# Minibinder mutants against a bacterial peroxiredoxin

The target is a thioredoxin-dependent peroxiredoxin from bacteria.

Target sequence: MLKEGDKVPSFCLPGIDEEVNEREICIDEFKGKKVILYFYPKDNTPGCTQEACDFRDNLNLLKEMGYVVIGVSPDSTASHKKFKEKYGLNFILLSDKDKKVAEMFGVYGEKKAYGKVTKGIIRSTFLIDEEGRIIKEWRNVKAKGHVAKVIETLKSLEEKQ

Starting binder, the first template: GEHFSPEQYQEIKKRVLEDPDIEEEAADVVDFVVDEEEPDEAYRVLREIASQDPEFKAILDEVLNQ

Modelled complex:
């Protein structure tokens, strides 16, 4: 699985772009830009909605800092379009139905809750630099407060530059 | 064993996934078991969640009273 310091291999997924157009979107399109790539389990669930809205509410700040935000889940592009429309989400959502991209990042695995072992997407976020290298990872996070922690880290990185 | 009808499972799933007061972990587990498990196992898991989450229990009670 990919780790901090690794180059992200080329991949393309169906998605809904910032202008709500459905098309194939490839990670290599964002070379030369900084990318926040985050994985979440499912559209319209409480945690996933909170996380998406937090990114939405901070998107202008993130763009000013030079970041593109991309969310990934196994949901269809039709689901993503409805999710974006319902909550006014203004960033890219990608459909990883077979979970191959999630597996590449090591974010598809066992979960245990309520006496049940299930398998699913482990909420995680990756910061990818302009050359396509992972420079920071947050794995197995809770949605509440996560985006604020990401932004805190980004501000710290800006100060070091 | 005990279980809900197929229509009840889908209604429970819909209500749980749309409710902002339901814990993320509960919603994730419901989504998995309703789609992937046999009715008996799904029932057991939904009852386990209800024992720990009053908002979830209220959803189950509402669906059962339809």

All structures and outcomes here are computed predictions, and none has been tested by experiment.

## 1. Glu23Asp/Glu24Arg

In the binder, loop residue Glu23 hydrogen-bonds to target Tyr114, while Glu24 in helix 2 lies against target Gly47 and forms a salt bridge with target Arg123. With both edits, the modelled interaction gets weaker, so the template stays. The mutant has no reliable placement. An arginine facing Arg123 probably turns attraction into repulsion, though the shorter side chain at 23 may also contribute.

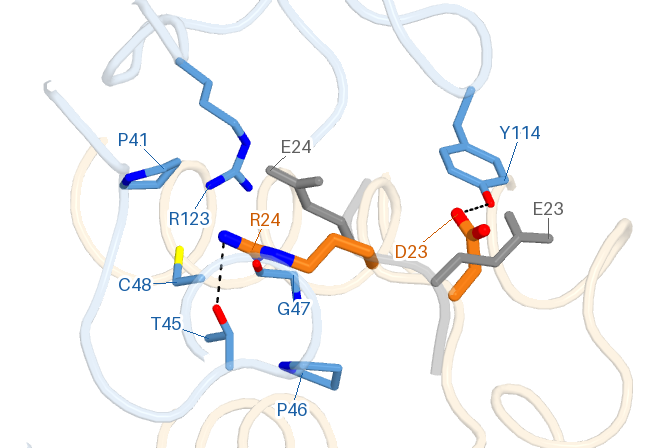
Glu23Asp/Glu24Arg near target Gly47, Tyr114 and Arg123, with old side chains gray, new ones orange and target residues blue. These views use one predicted model apiece and draw its polar contacts as dashes; the text counts only contacts that most of the models share.

## 2. Glu23Gln/Glu25Lys

This mutant neutralizes Glu23, the hydrogen-bond partner of target Tyr114, and reverses the charge of Glu25 in helix 2, which grazes target Ala113 and Tyr114. The modelled interaction weakens, and the binder's position becomes uncertain. Losing negative charge near a lysine-rich stretch of the target may be unfavorable, but the two edits cannot be separated.

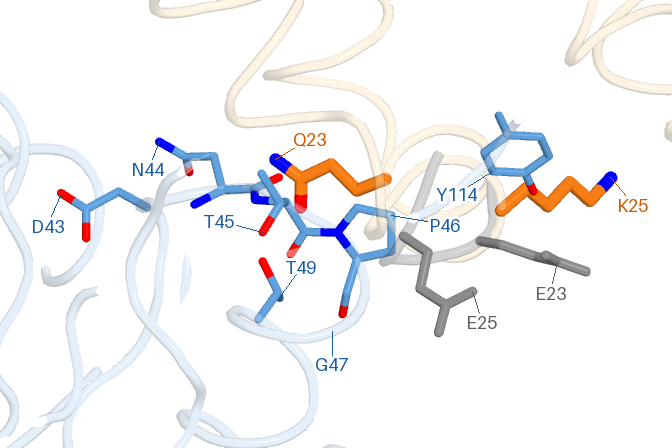
Glu23Gln/Glu25Lys laid onto the template's pose, near target Thr45, Pro46 and Tyr114.

## 3. Glu18Phe

Glu18, in binder helix 1, makes only glancing contact with target Asn44. Phenylalanine here makes the modelled interaction much stronger, and this mutant becomes the template. The ring rests against target Asn44 and Thr45. It likely covers this loop better than a flexible carboxylate that prefers to stay in water.

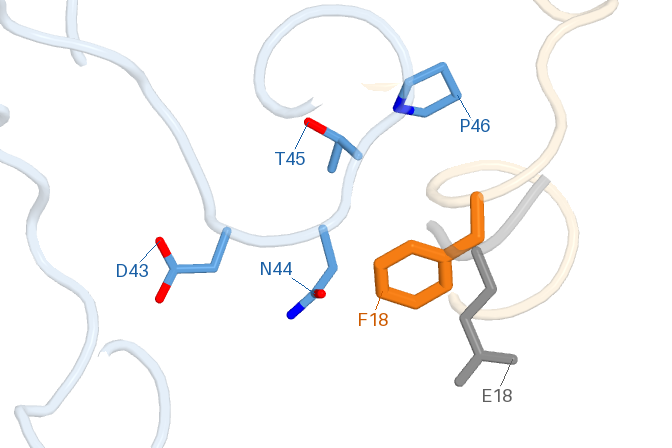
Glu18Phe beside target Asp43, Asn44, Thr45 and Pro46.

## 4. Phe32Leu

In the new template, Phe32 of helix 2 lies across target strand residues Thr118 and Lys119. With leucine, the modelled interaction is much weaker, and the edit is dropped.

Leu32 reaches only Thr118. Elsewhere, binder Glu25 and Glu37 lose their packing against target Ala113 and Lys116, respectively. Binder Glu23 gains a salt bridge to target Lys142, and binder Val29 meets target Ala113 and Tyr114. The broad ring may help seat helix 2 in a way that hydrophobicity alone does not.

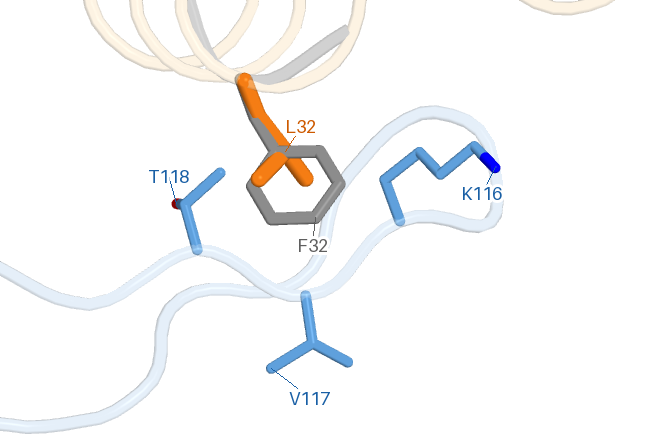
Phe32Leu near target Lys116, Val117 and Thr118, with the template laid onto the mutant's pose.

## 5. Phe32Ser

A small polar serine replaces the same ring over target Thr118 and Lys119. The result is a weaker modelled interaction than the template's. Ser32 keeps Thr118 and loses Lys119, again suggesting that the ring's reach matters. The contacts do not explain why serine costs less than leucine.

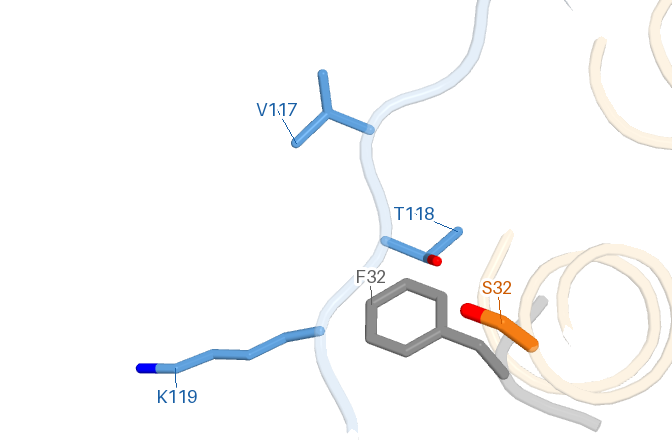
Phe32Ser beside target Val117, Thr118 and Lys119.

## 6. Val45Lys

Binder Val45, in helix 3, sits against target Lys116. Changing it to lysine greatly weakens the modelled interaction, and no dependable pose emerges. Valine probably offers a compact nonpolar surface for the hydrocarbon stem of Lys116, whereas a second lysine brings like charges together.

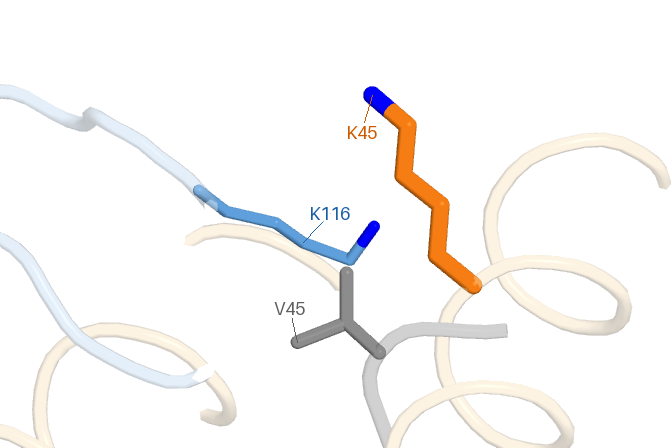
Val45Lys next to target Lys116.

## 7. Phe32Glu/Glu48Gln

Binder Phe32 covers target Thr118 and Lys119, and binder Glu48 in helix 3 leans on target Tyr114. Editing both leaves the modelled interaction weaker. Gln48 still touches Tyr114, while Glu32 holds only Thr118 and forms no salt bridge with Lys119. Loss of the ring is a plausible cause, given the single edits at 32, but the effect of Glu48Gln alone is unknown.

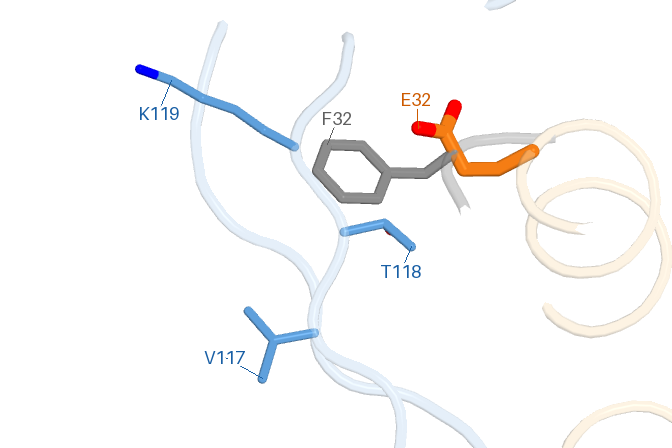
Phe32Glu with target Val117, Thr118 and Lys119.

## 8. Glu23Leu/Phe32Arg

Leucine replaces Glu23, which only brushes target Tyr114 in this template, and arginine replaces the ring on target Thr118 and Lys119. The modelled interaction gets far weaker, and the binder cannot be placed with confidence. Arginine may add repulsion from nearby target lysines to the cost of losing the ring, although Leu23 could share the blame.

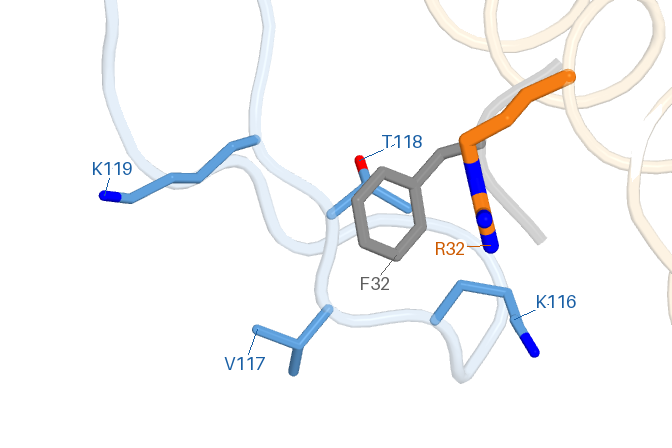
Phe32Arg near target Lys116, Thr118 and Lys119.

## 9. Asp19Asn/Asp28Phe

Binder loop residue Asp19 just reaches target Pro46, and Asp28 in helix 2 forms a salt bridge with target Lys111. Together the edits greatly strengthen the modelled interaction, and both join Phe18 in the template.

Asn19 remains in marginal contact with Pro46. Phe28 gives up the salt bridge and settles against target Pro41 and Thr45, while binder Arg44 gains a hydrogen bond to the backbone of target Gly115. Burying a ring on this loop plausibly outweighs an exposed ion pair, though neither edit is tested alone.

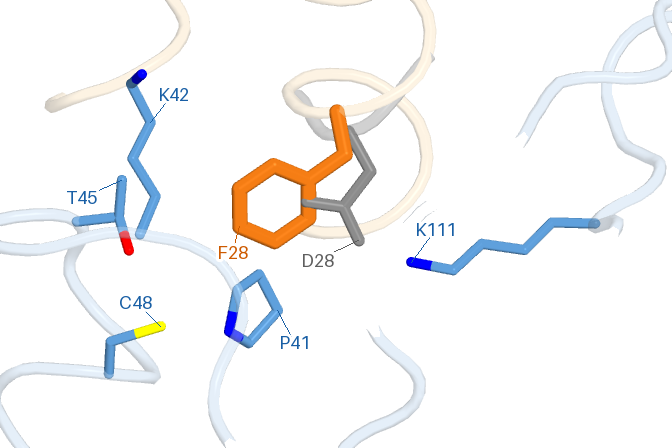
Asp28Phe among target Pro41, Lys42, Thr45, Cys48 and Lys111.

## 10. Val33Gln

Val33, in binder helix 2, presses against target Lys116. Compared with the new template, the glutamine mutant has a much weaker modelled interaction and lacks a trustworthy pose. A longer, polar side chain probably fits poorly where valine supports the lysine's stem.

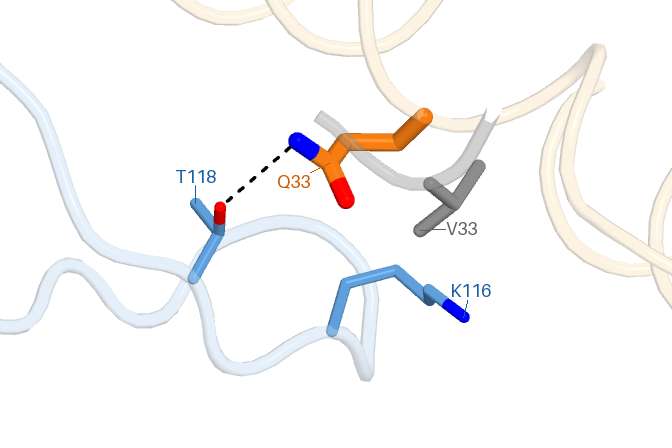
Val33Gln near target Lys116 and Thr118.

## 11. Glu23Trp/Glu37Tyr

Both edits put aromatic residues in binder loops, where Glu23 skims target Tyr114 and Glu37 holds target Lys116 through packing and a salt bridge. The modelled interaction weakens sharply.

The binder shifts, with Trp23 on target Ala113, Phe28 gaining target Lys111, and Tyr37 finding no lasting partner. Binder Glu25 leaves Ala113, and Lys116 also loses binder Val33 and its salt bridge with binder Glu41. Disruption around Lys116 is a likely cause, but either edit could drive the shift.

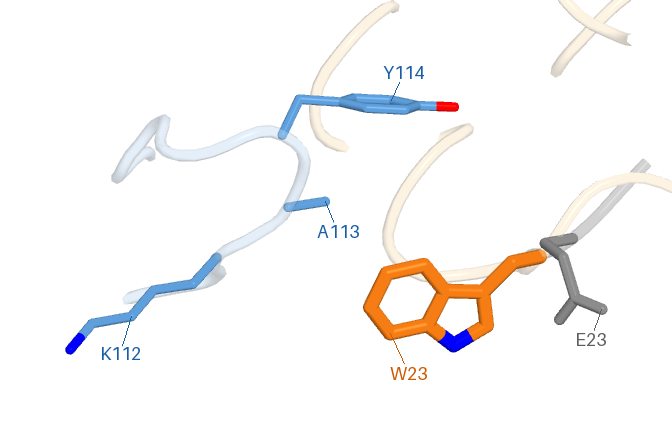
Glu23Trp beside target Lys112, Ala113 and Tyr114.

## 12. Asn19Ser/Phe28Ser

Serines replace binder Asn19, at the edge of target Pro46, and binder Phe28, which covers target Pro41 and Thr45. A far weaker modelled interaction follows, with no well-defined pose. Serine is probably too small to replace the ring's packing, although position 19 again changes alongside it.

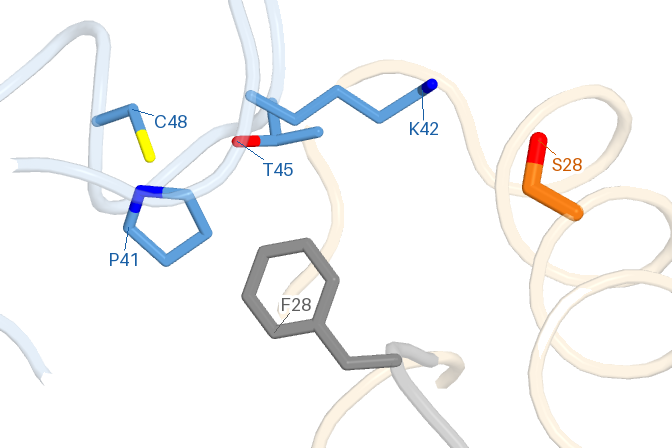
Phe28Ser laid onto the template's pose, near target Pro41, Lys42, Thr45 and Cys48.

## 13. Leu17Phe/Glu48Met

Leu17 in binder helix 1 contacts target Lys42, while binder Glu48 contacts target Tyr114. This pair of edits makes the modelled interaction much weaker.

Met48 keeps Tyr114, but Phe17 lies on target Thr45 instead of Lys42. Binder Phe18, Pro20 and Phe32 lose target Thr45, Pro46 and Lys119, respectively. The new ring may crowd Phe18 off its site, though a contribution from Met48 cannot be excluded.

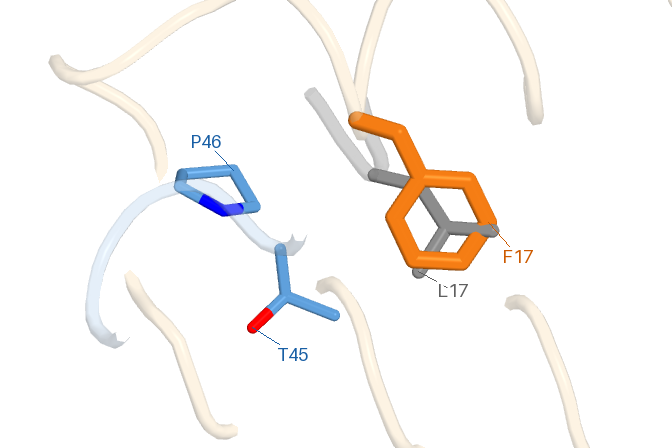
Leu17Phe near target Thr45 and Pro46, with the template laid onto the mutant's pose.

## 14. Glu37His

Binder Glu37 lies along target Lys116 and pairs with its charge. With histidine there, the modelled interaction becomes far weaker and the placement is unreliable. A mostly neutral histidine is unlikely to maintain the salt bridge, which also fits the loss of contact with tyrosine at this position.

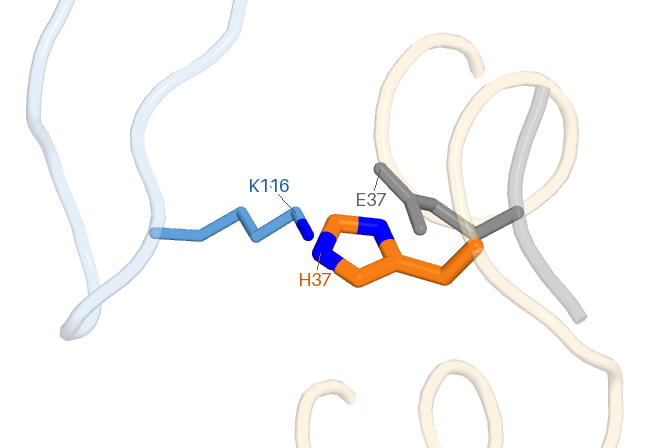
Glu37His laid onto the template's pose, beside target Lys116.

## 15. Leu17Trp

Here binder Leu17, which rests on target Lys42, changes alone. Tryptophan weakens the modelled interaction greatly, leaving no credible pose to inspect. Together with the mutant carrying Phe17, this suggests there is little room for an aromatic ring at 17.

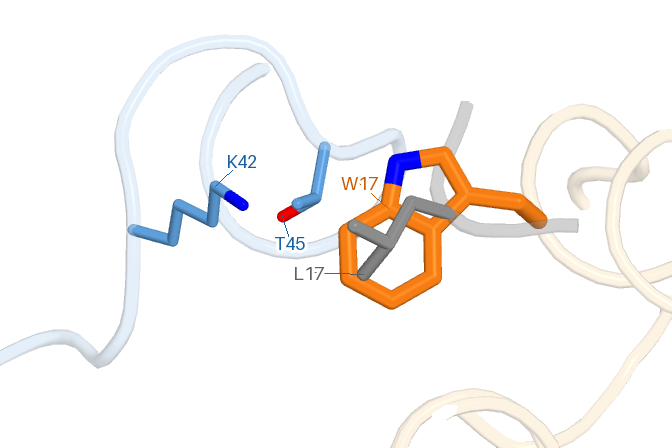
Leu17Trp near target Lys42 and Thr45.

## 16. Phe32Asp/Val33Gln

Two neighbors in binder helix 2 become polar: Phe32, on target Thr118 and Lys119, and Val33, on target Lys116. The modelled interaction is much weaker, and the template is retained. The mutant's pose is uncertain, but it likely loses nonpolar packing along the target strand. Val33Gln alone already carries a large penalty, so the share of Asp32 is unclear.

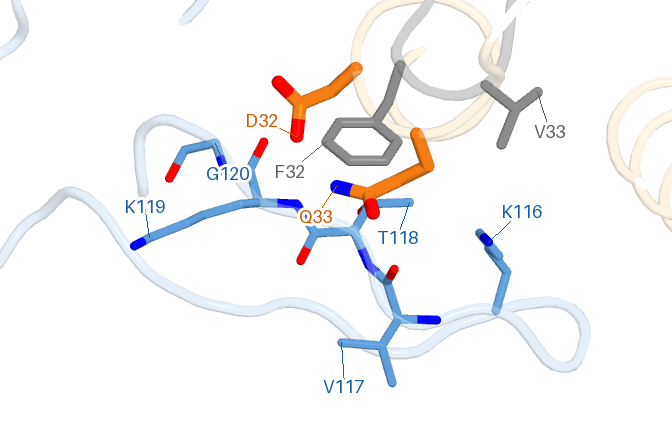
Phe32Asp/Val33Gln laid onto the template's pose, near target Lys116, Thr118 and Lys119.

## Final design and target preferences

The best design overall is mutant 9, which carries Glu18Phe/Asp19Asn/Asp28Phe. Its modelled interaction is much stronger than the starting binder's, and its interface is predicted with confidence.

Final sequence: GEHFSPEQYQEIKKRVLFNPDIEEEAAFVVDFVVDEEEPDEAYRVLREIASQDPEFKAILDEVLNQ

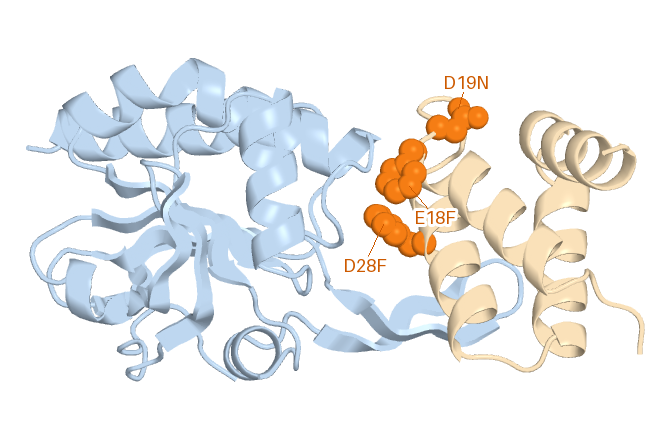
The whole final complex, with the target pale blue, the binder pale orange and side chains that differ from the start as orange spheres.

The predictions favor aromatic cover for the target loop around Thr45. Binder Phe18 lies on target Asn44 and Thr45, and binder Phe28, tested only alongside Asn19, lies on target Pro41 and Thr45. Next to them, binder position 17 does better with leucine than with a ring.

Along the target strand, they favor binder Phe32 across Thr118 and Lys119. Target Lys116 appears to need both nonpolar packing, from binder Val33 and Val45, and negative charge, from binder Glu37 and the unedited Glu41. Binder Glu24 pairs with target Arg123, and binder Ala26, Glu48, Ile49 and Gln52 surround target Tyr114, though no single edit tests these contacts.

The changes to avoid, by these predictions, are replacing the ring at 32, adding bulk at 17, putting long polar or charged side chains at 33 or 45, and removing the acid at 37. Adding positive charge opposite the target's lysines or Arg123 also looks unfavorable.